# Fitting a nanobody to a DUF2849 protein

Charged helices, polar side chains and small hydrophobic patches share one site on this DUF2849 domain-containing protein from Hyphomicrobiales. A nanobody must cover that surface while compensating the polar groups it strips of water. The structures and binding outcomes here are all predictions, with no affinity measurements behind them.

Target sequence: MKVITANRLLDGEAVWLGANVTWVERLAFAEVYEGKEAVADALTVARQAEADQKIVGAYDMDVTVEDGVIAAKRLRERIRAAGPTTHPQLGKQSGLASA

Starting nanobody: QVQLVESGGGSAQPGGSLRLSCAVSGSFENIQAIGWFRQAPGKQRELVARISIKYGKTNYADSVKGRFTISRDNGWNTVYLQSNSLKPEDSAVYYCNVVKYYPETRRVEFYWGQGTQVTVSS

Predicted complex (target, then binder):
């Protein structure tokens, strides 16, 4: 299973392709694609968004979906999804208590 | 690694014109887009105009559409902003901007010039 991710061109934030050609700031709201054709079609949508200067550097990334929860398979993608945002109260690391 | 030098700012009367220039030098590797942002006192920096290197497509803020035109020379050594029908609300520091994207690290970097002041009399 895959989701599509990119960086928003305006501010460089990590984003994921959501429903109705939206770019969401949280992995949890991403659209999940299964199969080569679905991923290829989603990448075509993302290339148009890049041409329209909404995002840059779109690619597919591996995820698992367990109990409706989307999780990145690779560590670098989990770190990226937890990274800083321009909305600290909604930030990708929001709700994590540091000891 | 990229140097950006703006010029062409100054004072104008309402309805006047200014042509801003951005000299781009250094490493052109990974440049995605070159453009202009502006910042008025007490406001956030906002996009004015941008042109994609890969696609050649332009993008404008709604507030400047039909009045401002972004262009470039063939080598991308200079990017221009032709600013026509200037209004007092166009007064700001104008910054040239380069956006780079690094696929190996999935990182976006922003490069800024020092800015050039545009002042439109009221």
């Amino acid at each position: 299973m895959k989701v599509i991710t990119a960086n928003r061109l305006l501010d460089g934030e990590a984003v994921w392709l959501g429903a109705n050609v939206t770019w969401v700031e949280r992995l949890a709201f991403a659209e999940v694609y299964e199969g080569k054709e679905a991923v290829a079609d989603a990448l075509t949508v993302a290339r148009q968004a890049e041409a329209d200067q909404k995002i840059v550097g779109a690619y597919d990334m591996d995820v698992t979906v367990e109990d409706g929860v989307i999780a990145a398979k690779r560590l670098r993608e989990r770190i990226r999804a937890a990274g800083p945002t321009t909305h600290p109260q909604l930030g990708k690391q929001s709700g994590l208590a540091s000891a | 690694q990229v140097q950006l030098v703006e010029s062409g700012g100054g004072s104008a009367q309402p309805g006047g014109s200014l042509r801003l220039s951005c000299a781009v030098s250094g490493s052109f590797e990974n440049i995605q887009a070159i453009g202009w942002f502006r910042q008025a006192p007490g406001k956030q920096r906002e996009l004015v105009a941008r042109i994609s290197i890969k696609y050649g497509k332009t993008n404008y803020a709604d507030s400047v559409k039909g009045r401002f035109t972004i262009s470039r020379d063939n080598g991308w050594n200079t990017v221009y902003l032709q600013s026509n029908s200037l209004k007092p609300e166009d007064s700001a520091v104008y910054y040239c901007n380069v956006v780079k994207y690094y696929p190996e690290t999935r990182r976006v970097e922003f490069y800024w010039g020092q800015g050039t002041q545009v002042t439109v009399s009221s």

Numbering runs sequentially along each chain, not by an antibody scheme. Replacements are always in the nanobody, and each candidate is built from and compared with the current lead, initially the starting design.

## Ser52Thr and Tyr101Asp

Q: What happens with Ser52Thr in CDR2 and Tyr101Asp in CDR3?

A: Predicted affinity falls. Ser52 rests against target Gln53, and Tyr101 covers target Val56 and Gly57. The candidate has no reliable pose, but a short, charged aspartate is plausibly a poor cover for that nonpolar patch.

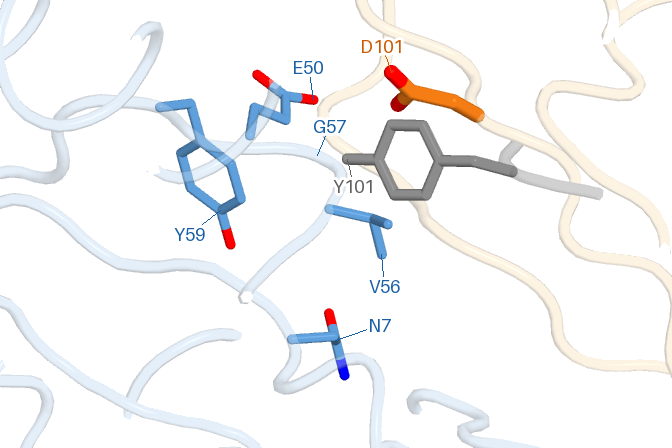
Tyr101Asp near target Asn7, Val56 and Gly57, with the old side chain gray, the new one orange and target residues blue. Only one of the repeated predictions is pictured each time, with dashes for its possible hydrogen bonds; some don't hold up in repeat predictions, and the text doesn't count them.

## Arg50Glu and Tyr55Gly

Q: How do Arg50Glu and Tyr55Gly, both in CDR2, fare?

A: Predicted binding is reduced, and the placement becomes uncertain. Arg50 touches target Leu9 and hydrogen-bonds to Gln53, including its backbone, while Tyr55 lies against target Glu50 and Ala51. Glutamate cannot donate those bonds, and glycine has no side chain to pack.

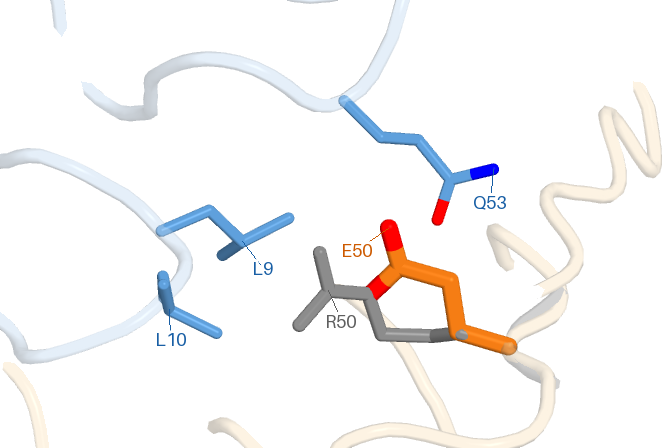
Arg50Glu, overlaid on the earlier pose, near target Leu9, Leu10 and Gln53.

## Tyr55Leu, Tyr101His and Phe110His

Q: What about Tyr55Leu, Tyr101His and Phe110His together?

A: Predicted affinity drops. Both tyrosines pack on the target, as does CDR3's Phe110, against Leu10 and Asp11. The smaller replacements may cover less surface, though no dependable pose shows this.

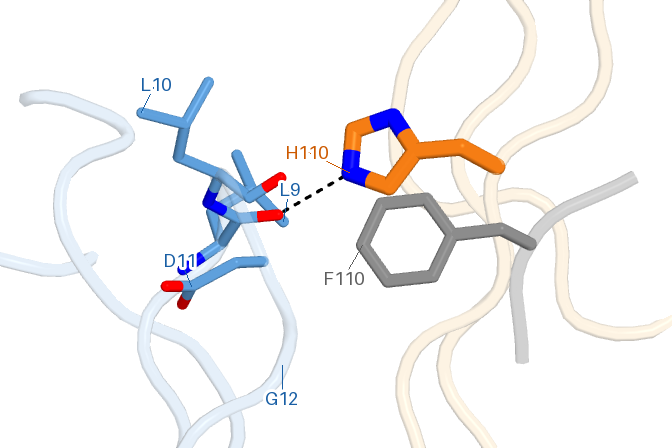
Phe110His near target Leu9, Leu10, Asp11 and Gly12.

## Ile51Val, Arg106Asn and Val108Ile

Q: What follows from Ile51Val in CDR2 with Arg106Asn and Val108Ile in CDR3?

A: The candidate is predicted to bind less well. Ile51 only grazes target Gln53, Val108 meets target Asn7 and Gly12, and Arg106 lies on target Tyr59 near the like-charged Arg76. Asparagine removes that repulsion but has less reach, and isoleucine adds bulk. With the pose unresolved, the cause stays open.

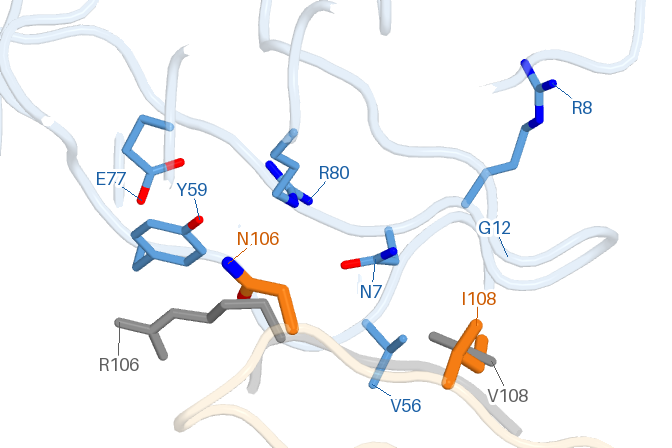
Val108Ile and Arg106Asn, overlaid on the earlier pose, near target Asn7, Gly12 and Tyr59.

## Tyr55Gly and Phe110Tyr

Q: How does Tyr55Gly do alongside Phe110Tyr?

A: Predicted binding is reduced, with no settled pose. Glycine gives up the ring against target Glu50 and Ala51, while tyrosine adds a hydroxyl to the ring beside target Leu10 and Asp11. Either could be responsible.

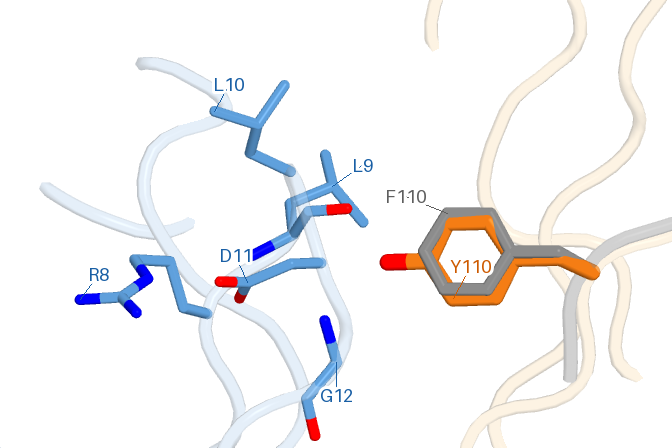
Phe110Tyr, overlaid on the earlier pose, near target Leu10 and Asp11.

## Ser52Leu and Thr58Asn

Q: What do Ser52Leu and Thr58Asn do in CDR2?

A: They lower predicted affinity. Ser52 sits against target Gln53, which Thr58 merely brushes. The new placement is uncertain, but leucine, like threonine earlier, may crowd a space suited to serine.

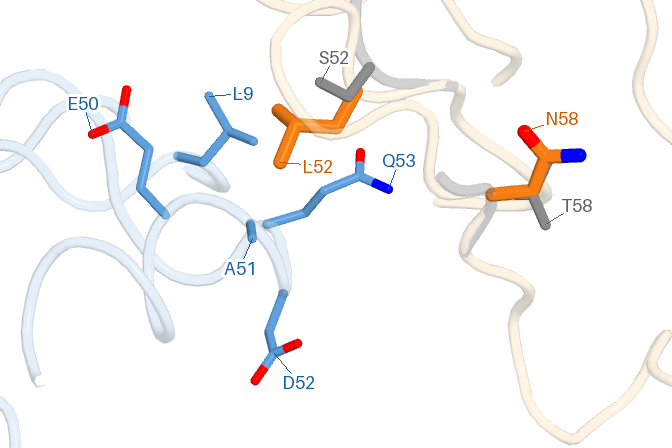
Ser52Leu and Thr58Asn, overlaid on the earlier pose, near target Asp52 and Gln53.

## Gln32Glu, Ala33Leu and Arg106Tyr

Q: What comes of Gln32Glu and Ala33Leu in CDR1 with Arg106Tyr in CDR3?

A: Predicted affinity rises sharply, and this candidate becomes the current lead. Glu32 keeps glutamine's contact with target Val56. Where Ala33 hardly reached target Gln53, Leu33 packs against both it and Leu9.

Tyr106 lies against target Tyr59, Arg76 and Arg80, hydrogen-bonds to Tyr59 and Arg76, and makes backbone hydrogen bonds with Asn7 and His87. A neutral aromatic ring plausibly suits these arginines better than another positive charge.

The pose also shifts. Nanobody Lys54 gains a salt bridge and Tyr55 a hydrogen bond, both to target Glu50, while Arg50 and Val99 leave target Leu9 and Phe110 leaves Leu10. No single replacement can claim the gain.

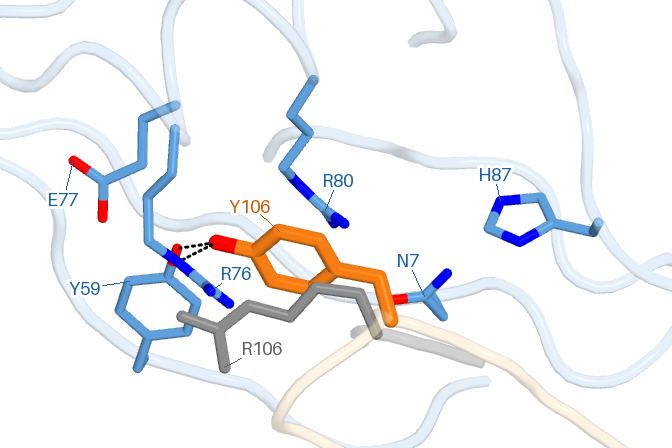
Arg106Tyr, with the old binder overlaid on the new pose, near target Asn7, Tyr59, Arg76 and Arg80.

## Lys57Phe, Asn59Leu and Tyr101Arg

Q: How does the new lead take Lys57Phe and Asn59Leu in CDR2, plus Tyr101Arg?

A: Predicted binding is greatly reduced, and no trustworthy pose emerges. Lys57 forms a salt bridge with target Asp52, which phenylalanine cannot do, whereas Asn59 is peripheral. Tyr101 in the current lead hydrogen-bonds to target Asn7 and covers Val56 and Gly57, where arginine may bring an unpartnered charge.

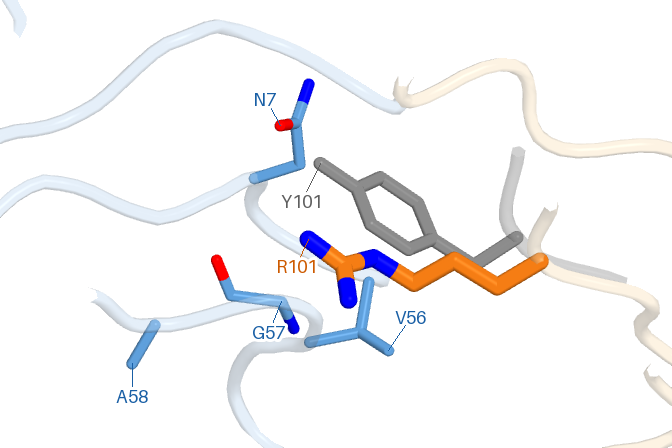
Tyr101Arg, overlaid on the earlier pose, near target Asn7, Val56 and Gly57.

## Lys54Tyr and Tyr55Leu

Q: What happens when CDR2 receives Lys54Tyr and Tyr55Leu?

A: Predicted affinity falls steeply. Both original residues engage target Glu50, through a salt bridge and a hydrogen bond respectively. The candidate cannot be placed reliably, but losing these partners probably outweighs relieving the repulsion between Lys54 and target Arg47.

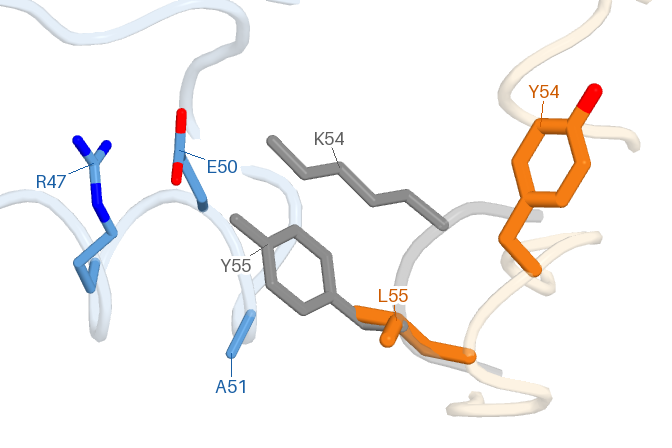
Tyr55Leu and Lys54Tyr near target Arg47, Glu50 and Ala51.

## Tyr106Arg and Arg107Lys

Q: What is the effect of Tyr106Arg with Arg107Lys in CDR3?

A: Predicted binding is reduced. Arg106 keeps its bonds to target Asn7 and Tyr59 and gains a salt bridge with Glu77. However, it loses tyrosine's packing on target Arg76 and Arg80 and puts a like charge near Arg76. Lys107 makes no lasting contact, where arginine skimmed target His87 and Pro88. The pose shifts, and Tyr101 loses its hydrogen bond to target Asn7.

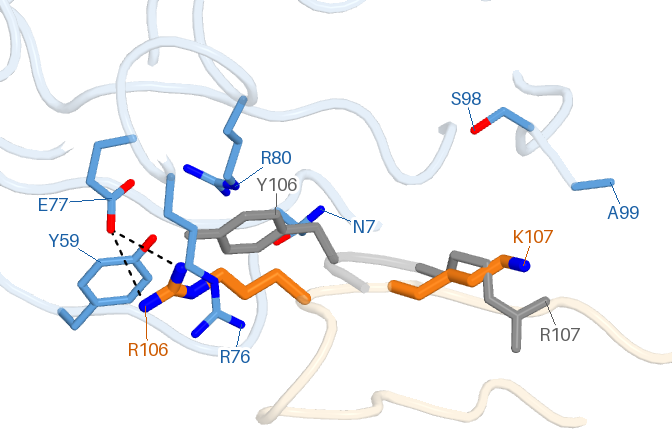
Tyr106Arg and Arg107Lys near target Tyr59, Arg76, Glu77 and Arg80.

## Thr105Ile, Tyr106Arg and Arg107Gln

Q: And Tyr106Arg flanked by Thr105Ile and Arg107Gln?

A: Predicted affinity falls here too. Neither new flanking residue holds the target. Arg106 again reaches target Glu77, and the shifted pose brings Phe110 onto target Asp11 but breaks Tyr101's bond to Asn7. No like-charge contact appears this time, so the lost tyrosine contacts seem a better shared explanation than repulsion alone.

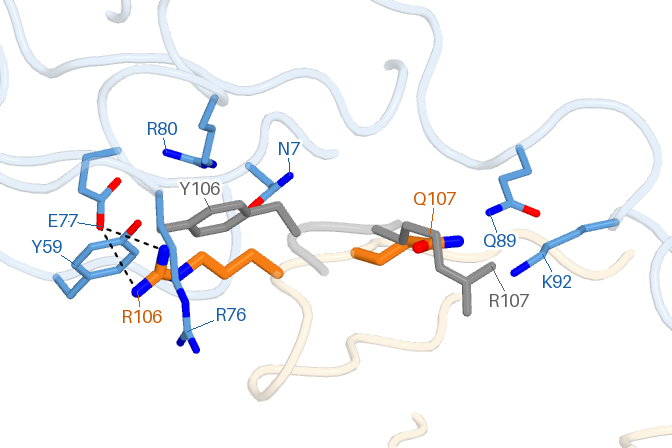
Tyr106Arg and Arg107Gln near target Tyr59, Arg76, Glu77 and Arg80.

## Arg50Trp, Tyr101Met and Arg107Asp

Q: Where do Arg50Trp, Tyr101Met and Arg107Asp leave binding?

A: Predicted binding is much reduced, with no clear placement. Tryptophan is unlikely to reproduce Arg50's hydrogen bonding to target Gln53, and methionine lacks Tyr101's hydroxyl and ring for target Asn7. Aspartate reverses a charge at the interface's edge.

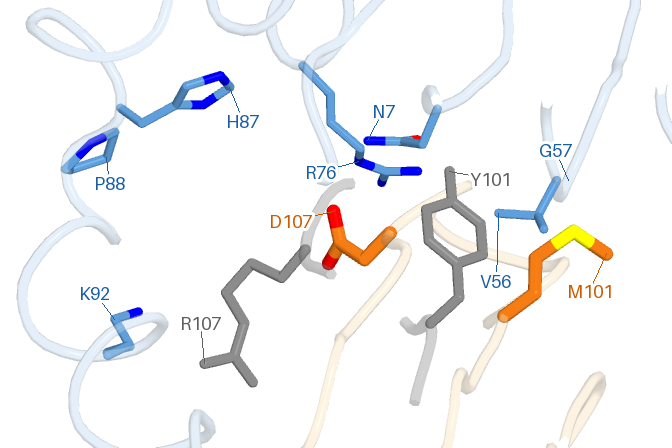
Tyr101Met and Arg107Asp near target Asn7, Val56, His87 and Pro88.

## Leu33Phe, Tyr55Lys and Tyr101Val

Q: How do Leu33Phe, Tyr55Lys and Tyr101Val perform?

A: Predicted affinity plunges, and the pose is indeterminate. Phenylalanine may crowd target Leu9 and Gln53. Lysine could pair with target Glu50 but lacks Tyr55's broad face, and valine probably cannot span target Asn7, Val56 and Gly57.

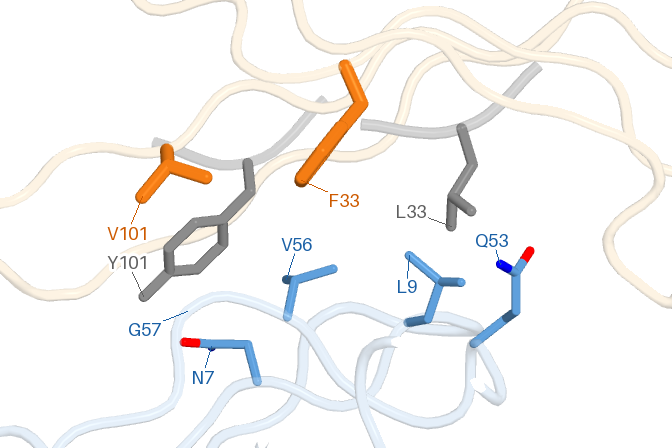
Tyr101Val and Leu33Phe near target Asn7, Leu9, Gln53 and Val56.

## Phe28Arg and Thr58Val

Q: What results from Phe28Arg in CDR1 and Thr58Val in CDR2?

A: Predicted binding is improved, making this the current lead. Neither phenylalanine nor arginine at position 28 steadily touches the target, and Val58, like threonine, only brushes target Gln53. The pose shifts, but these contacts do not explain the gain.

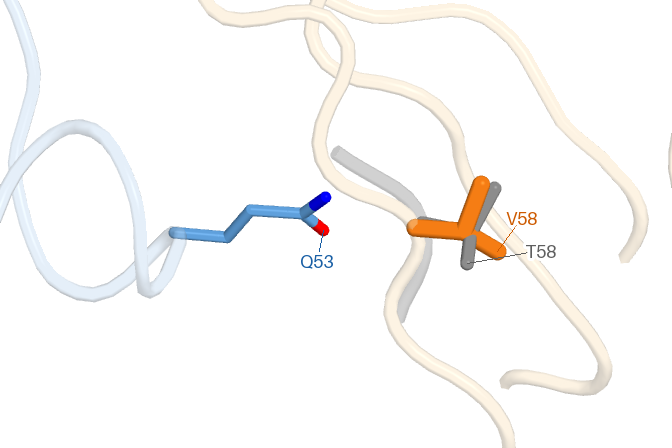
Thr58Val near target Gln53.

## Leu33Val and Phe110Leu

Q: What do Leu33Val and Phe110Leu do to that lead?

A: They cut predicted affinity substantially. Val33 still meets target Leu9 and Gln53. Phe110 now rests on target Gly95, whereas leucine only skims nearby residues. As the pose moves, Val99 regains target Leu9, but Pro103 loses its backbone hydrogen bond with target Arg76. The smaller side chains may seat the loops less well.

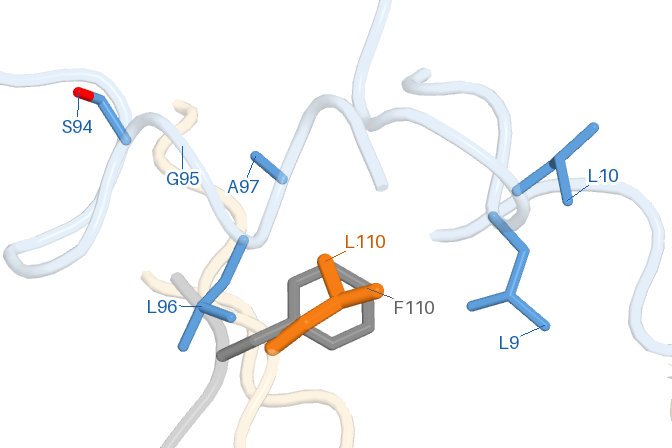
Phe110Leu near target Leu10, Gly95, Leu96 and Ala97.

## Leu33Ala, Tyr101Gln and Glu109Met

Q: What about Leu33Ala with Tyr101Gln and Glu109Met in CDR3?

A: Predicted binding is strongly reduced, and the arrangement is uncertain. Alanine likely surrenders packing on target Leu9. Glutamine can hydrogen-bond but offers no ring to target Val56 and Gly57. Glu109 has no stable target contact to lose.

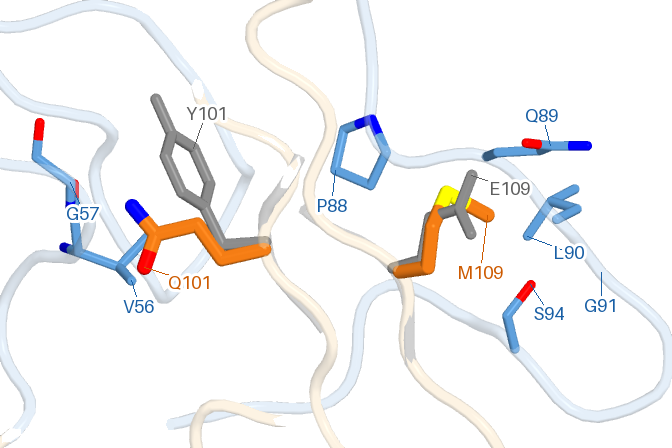
Tyr101Gln and Glu109Met, overlaid on the earlier pose, near target Val56, Gly57 and Pro88.

## Arg50Leu, Tyr101Ser and Val108Gln

Q: How does a candidate with Arg50Leu, Tyr101Ser and Val108Gln fare?

A: Predicted affinity falls a long way, without a credible pose. Leucine's side chain cannot hydrogen-bond to target Gln53, serine's hydroxyl lacks tyrosine's reach, and glutamine puts a longer, polar group where valine meets target Gly12. Any of these could contribute.

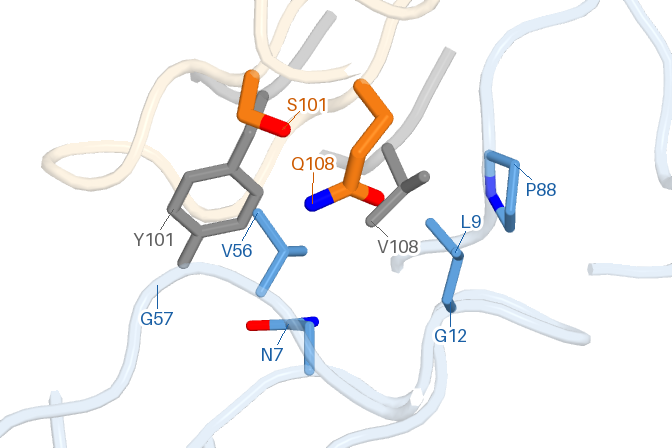
Val108Gln and Tyr101Ser, overlaid on the earlier pose, near target Asn7, Gly12 and Val56.

## The resulting design

The best design carries Phe28Arg, Gln32Glu, Ala33Leu, Thr58Val and Arg106Tyr. Its interface is modelled with confidence, and its predicted binding is greatly improved over the start.

Final nanobody: QVQLVESGGGSAQPGGSLRLSCAVSGSRENIELIGWFRQAPGKQRELVARISIKYGKVNYADSVKGRFTISRDNGWNTVYLQSNSLKPEDSAVYYCNVVKYYPETYRVEFYWGQGTQVTVSS

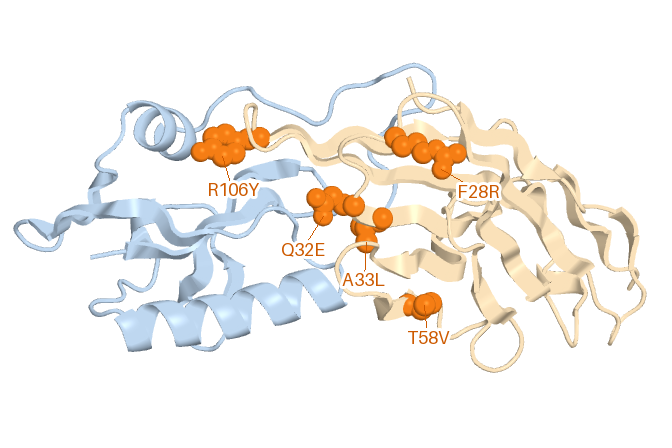
The whole final complex, with the target pale blue, the nanobody pale orange and side chains that differ from the start as orange spheres.

## What this target wants

Because replacements always come in groups, each preference is an inference.

In CDR3, the predictions favor tyrosines that both pack and hydrogen-bond: Tyr106 against target Tyr59, Arg76 and Arg80, and Tyr101 across target Asn7, Val56 and Gly57. Compact Val108 and aromatic Phe110 cover target Gly12 and Gly95, while the backbone at Pro103 and Glu104 bonds to target Arg76.

In CDR2, they favor hydrogen-bond donors and positive charge: Arg50 for target Gln53, Lys54 and Tyr55 for target Glu50, and Lys57 for target Asp52, with a small residue at 52. In CDR1, medium-sized, hydrophobic Leu33 suits target Leu9 and Gln53, and Glu32 rests on target Val56. Framework Phe37 and Trp112 add packing on target Ala97.

The predictions argue against replacing Tyr55 or Tyr101, removing CDR2's positive charges, or exchanging Tyr106 for arginine, even when that adds a salt bridge.